An antibody Fv against a RelE/StbE family toxin

The starting design is an antibody Fv that sits across a helical face and the neighboring strands of its target, a bacterial RelE/StbE family mRNA interferase toxin from a type II toxin-antitoxin system. All structures and effects on binding described here come from computational prediction, with no laboratory measurement behind them.

Target sequence: MVLFLTKTFQKNFQKLPKNIQTKVENSLRKIHLNPYTGKKLLGELEGEFSFRLGKYRIIYFIYREKNIWIETVRHRKDVYKKK

Starting design: VH: QVQLQESGAELVRPGASVKLSCKASGYTFTSFNINWVKQRPGQGLEWIGNIDPEDGSTNYNQKFKDKATLTVDKSSNTAYIQLSSPTSEDSAVYYCTRDSGSQHYWGQGTTLTVSA VL: DIQLTQSPALMSASPGEKVTMTCSASSSAFFVYWYQQKPRSSPKPWIYLADMLVSGVPARFSGSGSGTSYSLTISSMEAEDAATYYCQQARFGSTTFGGGTKLELK

Computed backbone of the complex, before any changes:
Amino acid sequence: MVLFLTKTFQKNFQKLPKNIQTKVENSLRKIHLNPYTGKKLLGELEGEFSFRLGKYRIIYFIYREKNIWIETVRHRKDVYKKK
Amino acid sequence: QVQLQESGAELVRPGASVKLSCKASGYTFTSFNINWVKQRPGQGLEWIGNIDPEDGSTNYNQKFKDKATLTVDKSSNTAYIQLSSPTSEDSAVYYCTRDSGSQHYWGQGTTLTVSA
Amino acid sequence: DIQLTQSPALMSASPGEKVTMTCSASSSAFFVYWYQQKPRSSPKPWIYLADMLVSGVPARFSGSGSGTSYSLTISSMEAEDAATYYCQQARFGSTTFGGGTKLELK
Repeated sequence: MVLFLTKTFQKNFQKLPKNIQTKVENSLRKIHLNPYTGKKLLGELEGEFSFRLGKYRIIYFIYREKNIWIETVRHRKDVYKKK
Repeated sequence: QVQLQESGAELVRPGASVKLSCKASGYTFTSFNINWVKQRPGQGLEWIGNIDPEDGSTNYNQKFKDKATLTVDKSSNTAYIQLSSPTSEDSAVYYCTRDSGSQHYWGQGTTLTVSA
Repeated sequence: DIQLTQSPALMSASPGEKVTMTCSASSSAFFVYWYQQKPRSSPKPWIYLADMLVSGVPARFSGSGSGTSYSLTISSMEAEDAATYYCQQARFGSTTFGGGTKLELK
């Protein structure tokens, strides 16, 4: 399993408070150990997963069975807002 | 298979501008930033800067902002570093890397020799 | 501007010995990476996110640490492990490398 952090995730991560940045980094380790620990999304985000971190969500997908793409970290109210 | 193919070794005179290239393949070029890294003989690694291939935006190490100019050509999936007014201090191996935020991919490096 | 200090700059180990090297950051770092470099070769990704092994890296390698203190450990030295190891911190938008630890076979 290889974990990829997209440009969008990187930009959103930089804007987070430092205590949340630490929690996000720890959450990425959990996703790496078990990619199915997040909630599978439906509808417009079908095929993507959401990992809950308080008021925030880490959105990711699994590519070619072994690559985990971390797409973004967003406030829960913004999860279905791609751009 | 992700590949970063760098241009061949260069020998230049002091002051003669030089442009090194890094051609990317095996992935969507605009999906990841490209970094440039300098390594002088027997020395450690120095980050020069990065470029976002999607919009051309750059971040530079303050040490290199007046030395290096980073550009991309999306049509050829190629990143460039241009070194202004080279001196012997610019003699080094220059690496391009793909910033995956996790596992980075490295080119083979381009040796630049600035000879009086 | 995070500075990374690697220790020791130079060390040696016999086959089978446990090896530990450190990377200290001037302030809290995130997404710490390790690279292995052999002479006349480009640096090879070795460990990412402080403790995740790159595919193909032998299981005798491990990484640990958080905040300002990070380490790379080899549980049992092999001859092929002789190399220079670099740590890197990336705050997306800028990056810093440590000065390296050269590991020699005794």

Binder residues are marked HC (heavy chain) or LC (light chain), and unmarked residues belong to the target. Numbering is sequential along each chain, not by an antibody scheme.

The heavy chain covers the strands and K7. HC S100 and HC S102 hydrogen-bond to the backbone of L5 and L3, HC F32 rests on F4 and W69, and HC D52 and HC E54 form salt bridges with K7. The light chain covers the helices, with LC F30, LC F31 and LC F92 gathered around F13, and LC D51 and LC M52 beside R29. Each trial is compared with the incumbent, the best design so far.

Trial 1 makes HC G101→Y in CDR-H3, where the glycine only grazes L5 and Q10. The variant is a far poorer predicted binder, and the model cannot place it reliably. The loop probably runs too close to the target to fit a ring here, or needs a backbone shape that glycine adopts easily.

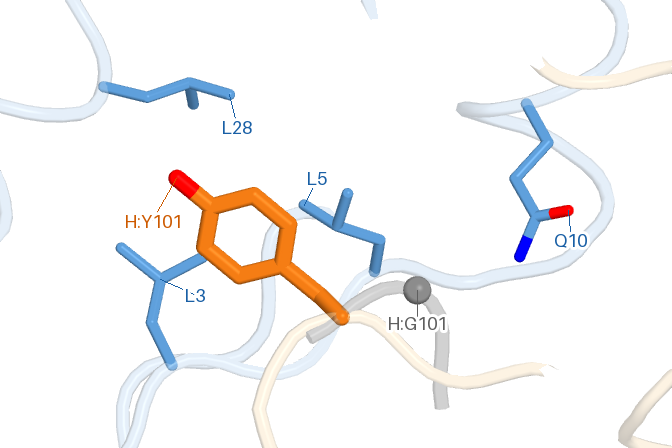
HC G101→Y near L3, L5, Q10 and L28, with the old side chain gray, the new one orange and target residues blue. Dashes in these pictures mark polar contacts in a single prediction; the description keeps to bonds found in a majority of the models.

Trial 2 combines HC D99→V, HC G101→P and LC F31→M. HC D99 and HC G101 make only slight contact, while LC F31 lies against L5, F13 and L28 and hydrogen-bonds to E25 through its backbone. The set is computed to be strongly unfavorable and yields no dependable complex. Proline could distort the loop and methionine could fill the aromatic site poorly, but the effects cannot be separated.

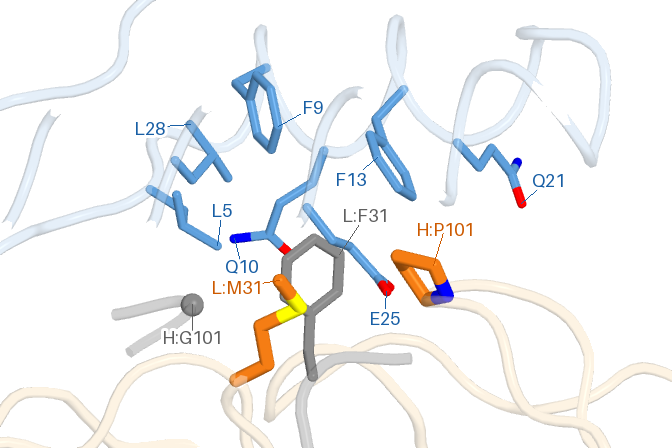
LC F31→M and HC G101→P, with target residues including L5, Q10, F13 and L28.

Trial 3 brings together HC D99→I, LC F30→S and LC F92→L. HC D99 skims Q10, LC F30 contacts F13, Q21 and T22, and LC F92 contacts Q10, F13 and Q14. By the score the result is far inferior, and its binding mode is unresolved. Both removed rings border F13, though the isoleucine could equally be responsible.

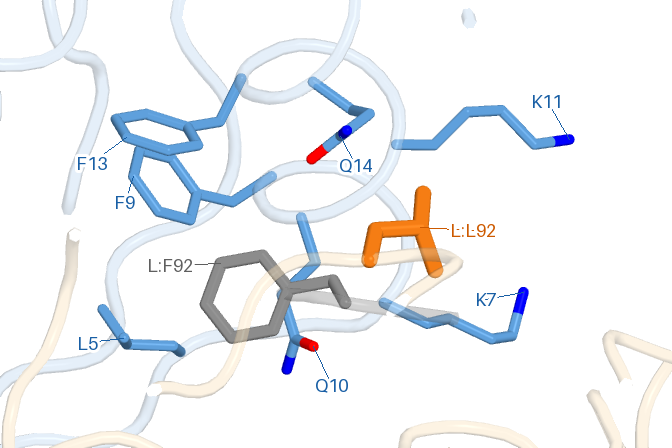
LC F92→L, with target residues including Q10, K11, F13 and Q14.

Trial 4 makes LC F31→Y, adding a hydroxyl to the CDR-L1 ring that meets L5, F13 and L28. This is a poorer predicted binder, with an uncertain position on the target. A polar group likely finds neither room nor a partner among these hydrophobic side chains.

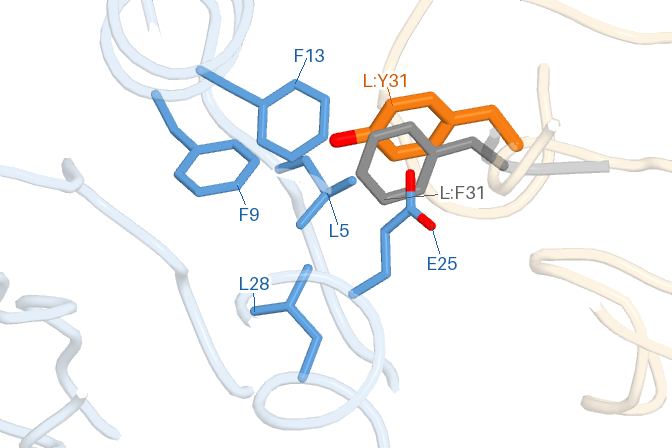
LC F31→Y among L5, F9, F13, E25 and L28.

In trial 5, HC N33→D puts a charge on a CDR-H1 residue at the edge of K7. The mutation is computed to be highly unfavorable, and no trustworthy pose emerges. The old contact does not explain this. One possibility is that another acid crowds HC D52 and HC E54, which already serve that lysine.

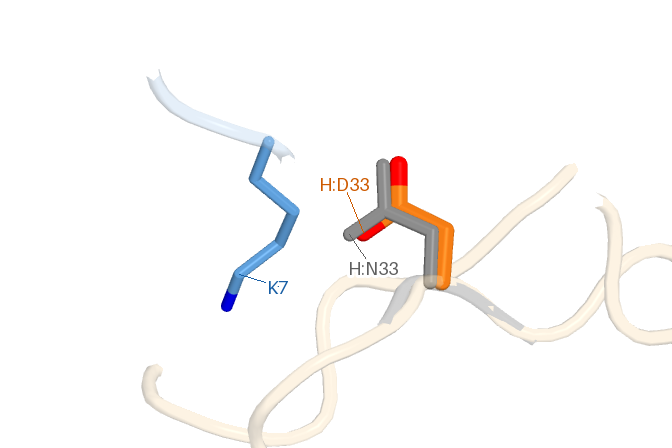
HC N33→D beside K7.

Trial 6 tests HC D52→N in CDR-H2. The aspartate lies against K7 and forms salt bridges with K7 and K11. The variant is much inferior by the score and cannot be docked with confidence. Since asparagine is nearly the same shape, the missing negative charge is the likely cause.

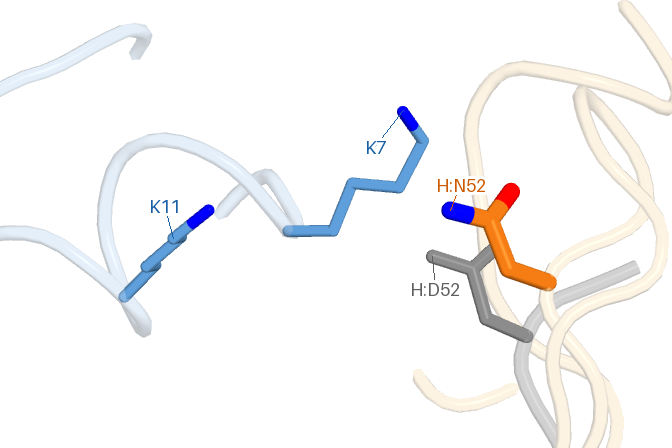
HC D52→N with K7 and K11.

Trial 7 makes LC F31→R, again replacing the ring that sits on L5, F13 and L28. It gives a much poorer predicted binder with no settled pose. Although E25 is nearby, the site seems to want a nonpolar side chain, and burying a charge would plausibly cost more than burying tyrosine's hydroxyl.

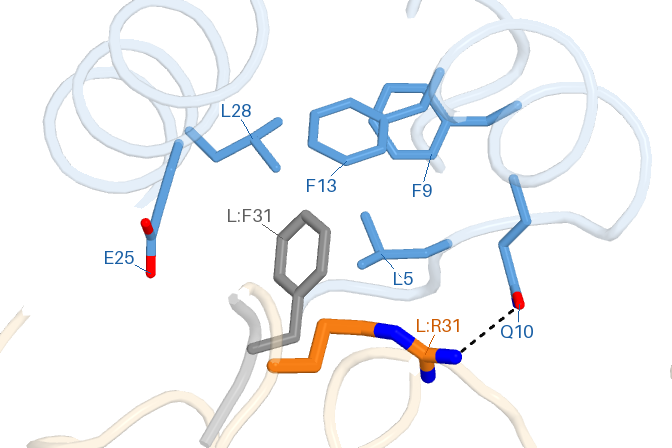
LC F31→R, with target residues including L5, F13, E25 and L28.

Trial 8 is HC Y105→F, at a CDR-H3 position that brushes F4. The score is essentially level, so the starting design remains the incumbent. Phenylalanine brushes F4 in the same way, suggesting that the hydroxyl contributes little.

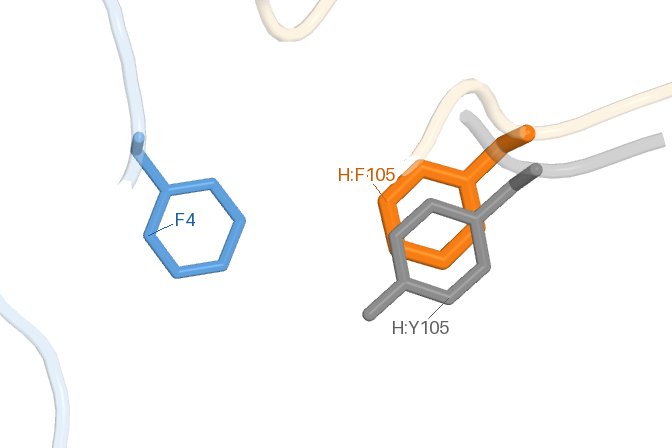
HC Y105→F next to F4.

Trial 9 introduces HC S100→R, where the serine's backbone hydrogen-bonds to the backbone of L5. The change is computed to be very unfavorable, and the model finds no convincing arrangement. Arginine has the same backbone groups, so its bulk or charge probably keeps the loop from approaching the strand.

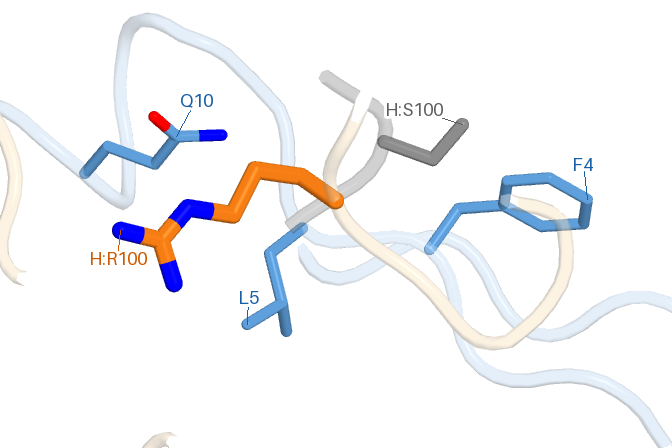
HC S100→R laid onto the earlier design's pose, with F4, L5 and Q10.

Trial 10 makes HC S31→D in CDR-H1, where the serine has only a glancing contact with K7. The variant is a better predicted binder and becomes the incumbent. The aspartate also barely reaches K7, so the contacts do not account for the gain. Longer-range attraction to this lysine-rich region may, though HC N33→D shows that the placement of an acid matters.

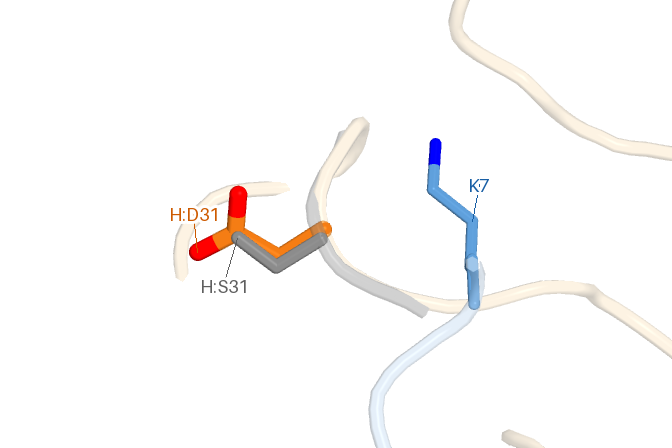
HC S31→D near K7.

Trial 11 adds HC S100→A, LC L49→F and LC G93→R to the new incumbent. HC S100 and LC L49 make backbone hydrogen bonds to L5 and R29 respectively, and LC G93 just reaches Q14. The combination is far inferior by the score and has no reliable pose. A lost hydroxyl, a bulkier ring or an extra positive charge facing a basic target could each contribute.

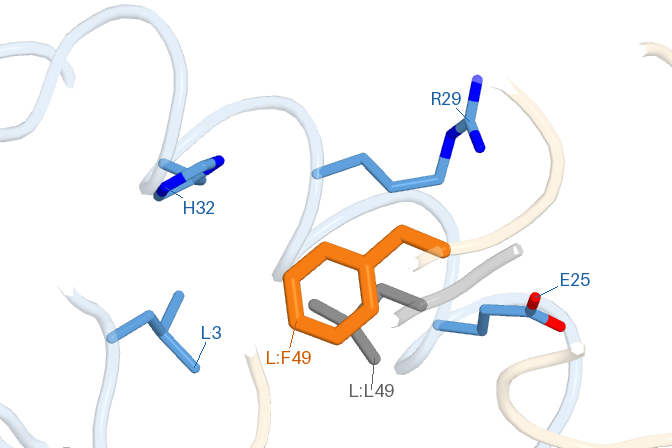
LC L49→F with L3, E25, R29 and H32.

Trial 12 makes LC L49→G alone, at the CDR-L2 residue whose backbone bonds to R29. It is a far poorer predicted binder, and its placement is doubtful. Glycine could make the same bond, so the leucine side chain may be needed to fill space or hold the loop in shape.

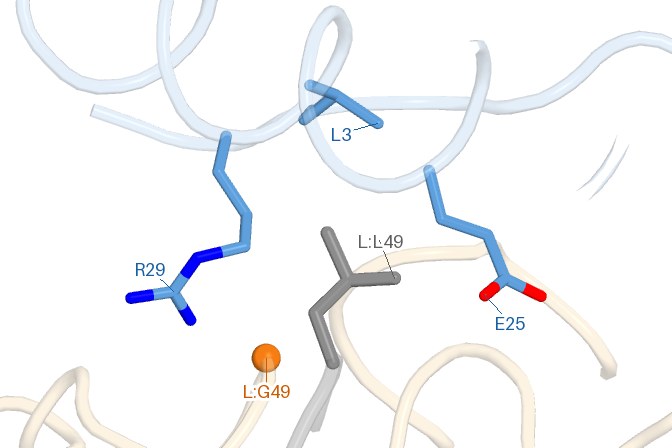
LC L49→G with L3, E25 and R29.

Trial 13 rewrites part of CDR-L3 with LC R91→L, LC F92→L and LC G93→T. In the incumbent, LC R91 and LC F92 bond to Q14 through their backbones, and the arginine lies near the similarly charged K18. LC F92 also rests on L5, Q10, F13 and Q14, while LC G93 hardly meets Q14. Together the mutations are computed to be favorable, and all are carried forward. LC L91 now lies on F13, LC L92 contacts Q10, K11 and Q14, and LC T93 hydrogen-bonds to Q14. Relief of charge repulsion and a refitted loop are plausible reasons, but no one mutation can take the credit.

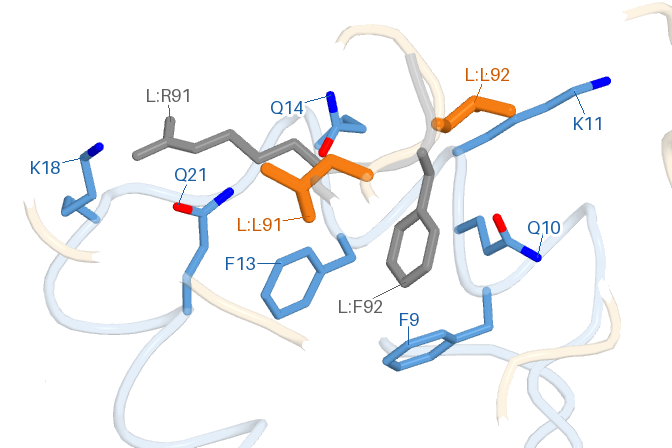
LC R91→L and LC F92→L, with target residues including Q10, K11, F13, Q14 and K18.

Trial 14 makes LC M52→F in CDR-L2, where methionine lies against R29 and H32. The variant is superior by the score and takes over as the incumbent. The ring keeps those contacts and extends to L33, probably because a broad, flat side chain covers this stretch of helix more fully. Elsewhere, LC Y48 gains packing and a hydrogen bond with H32. HC S102 picks up a backbone-to-backbone bond with L3, while HC S100 loses its equivalent with L5.

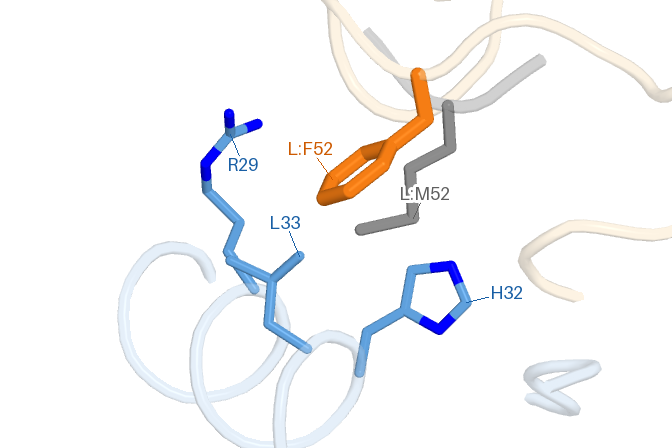
LC M52→F against R29, H32 and L33.

Trial 15 is HC F32→H, at the CDR-H1 ring resting on F4 and W69. The mutation is computed to be about neutral and is not kept. Histidine rests on the same residues, so a smaller, more polar ring appears to suffice.

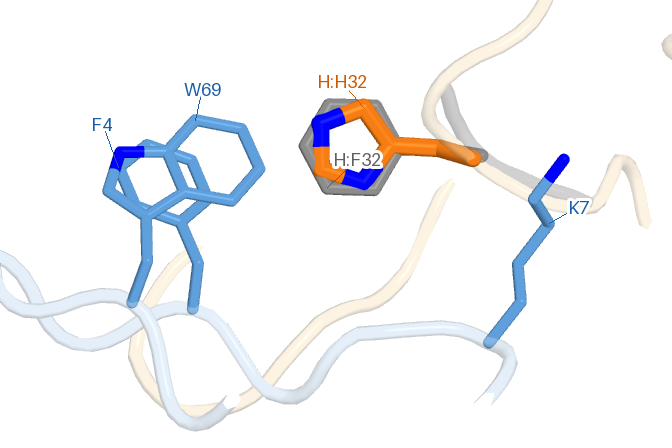
HC F32→H with F4, K7 and W69.

Trial 16 makes LC F30→S by itself, removing the ring that touches F13, Q21 and T22. The variant is a comparable predicted binder, and the incumbent stays. Serine still touches F13 and hydrogen-bonds to K18, as does the backbone of LC S28, while LC L91 loses contact with F13. The new polar bonds may offset the lost packing.

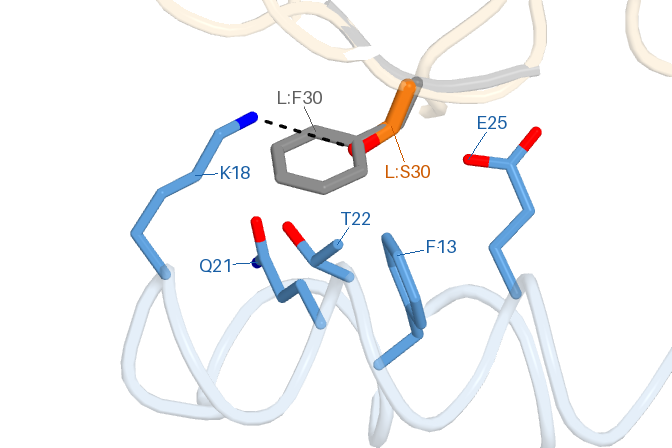
LC F30→S with F13, K18, Q21, T22 and E25.

Trial 17 tests HC D99→S, at a CDR-H3 position with no persistent target contact in the incumbent. By the score it is effectively a tie, and the aspartate is retained. Serine makes no lasting contact either, so the charge seems dispensable. Because LC F30→S and LC F92→L have also appeared in designs that fare well, HC D99→I is a suspect in trial 3, although the backgrounds differ.

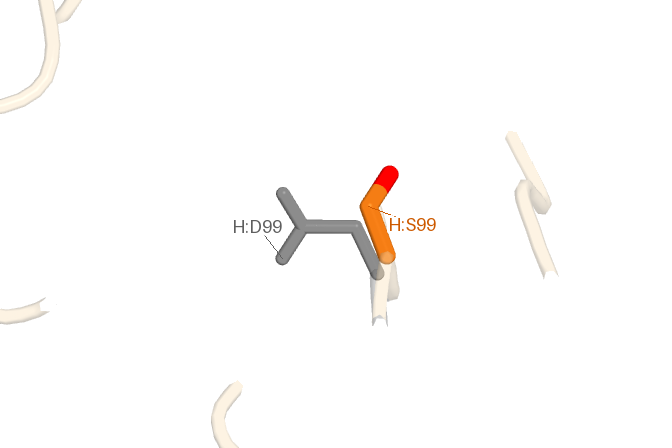
HC D99→S, with no target residue close enough to be drawn.

Trial 18 makes HC H104→S, replacing another CDR-H3 residue that has no regular contact with the target. The computed effect is negligible, and the incumbent is unchanged. The serine also stays clear of the target, which likely explains the tolerance. LC F52 loses its packing against R29 without an evident cost.

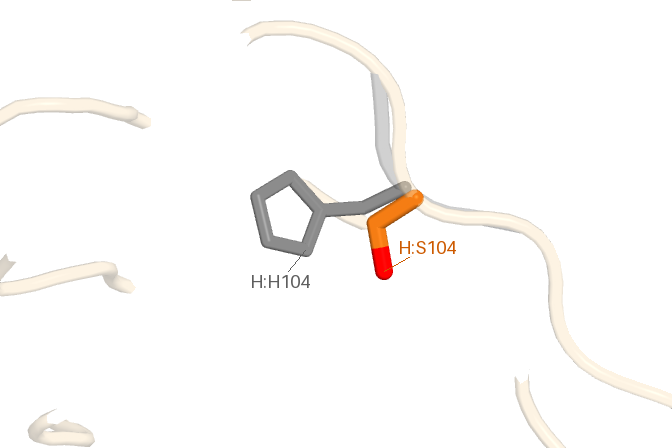
HC H104→S, which has no target residue near enough to show.

The best design overall is the one from trial 14, carrying HC S31→D, LC M52→F, LC R91→L, LC F92→L and LC G93→T. It is a far better predicted binder than the start, and its interface is modelled with confidence.

Final design: VH: QVQLQESGAELVRPGASVKLSCKASGYTFTDFNINWVKQRPGQGLEWIGNIDPEDGSTNYNQKFKDKATLTVDKSSNTAYIQLSSPTSEDSAVYYCTRDSGSQHYWGQGTTLTVSA VL: DIQLTQSPALMSASPGEKVTMTCSASSSAFFVYWYQQKPRSSPKPWIYLADFLVSGVPARFSGSGSGTSYSLTISSMEAEDAATYYCQQALLTSTTFGGGTKLELK

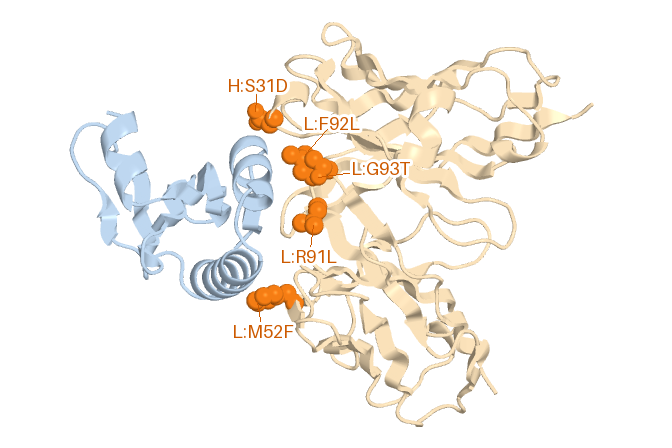
The whole final complex, with the target pale blue, the binder pale orange and side chains that differ from the start as orange spheres.

On the helical face, the predictions favor hydrophobic cover. Phenylalanine is preferred at LC 31, against L5, F9, F13 and L28, and at LC 52, across R29, H32 and L33. Leucine at LC 49 is worth keeping, and LC Y48 and LC D51 supply polar partners for H32 and R29. In CDR-L3, the favored combination is LC L91, LC L92 and LC T93, which pairs aliphatic packing with a hydrogen bond to Q14.

Around K7 the predictions favor well-placed acids: aspartate at HC 52 and HC 31, alongside HC E54, with HC 33 left as neutral asparagine. Along the strand from L3 to L5, they favor keeping the small residues HC S100, HC G101 and HC S102. There is more freedom at HC 32 and HC 105, where another ring serves, and at HC 99, HC 104 and LC 30, which accept serine. The changes to avoid are bulk at HC 100 or HC 101, a hydroxyl or charge at LC 31, glycine at LC 49, an acid at HC 33 and loss of the acid at HC 52.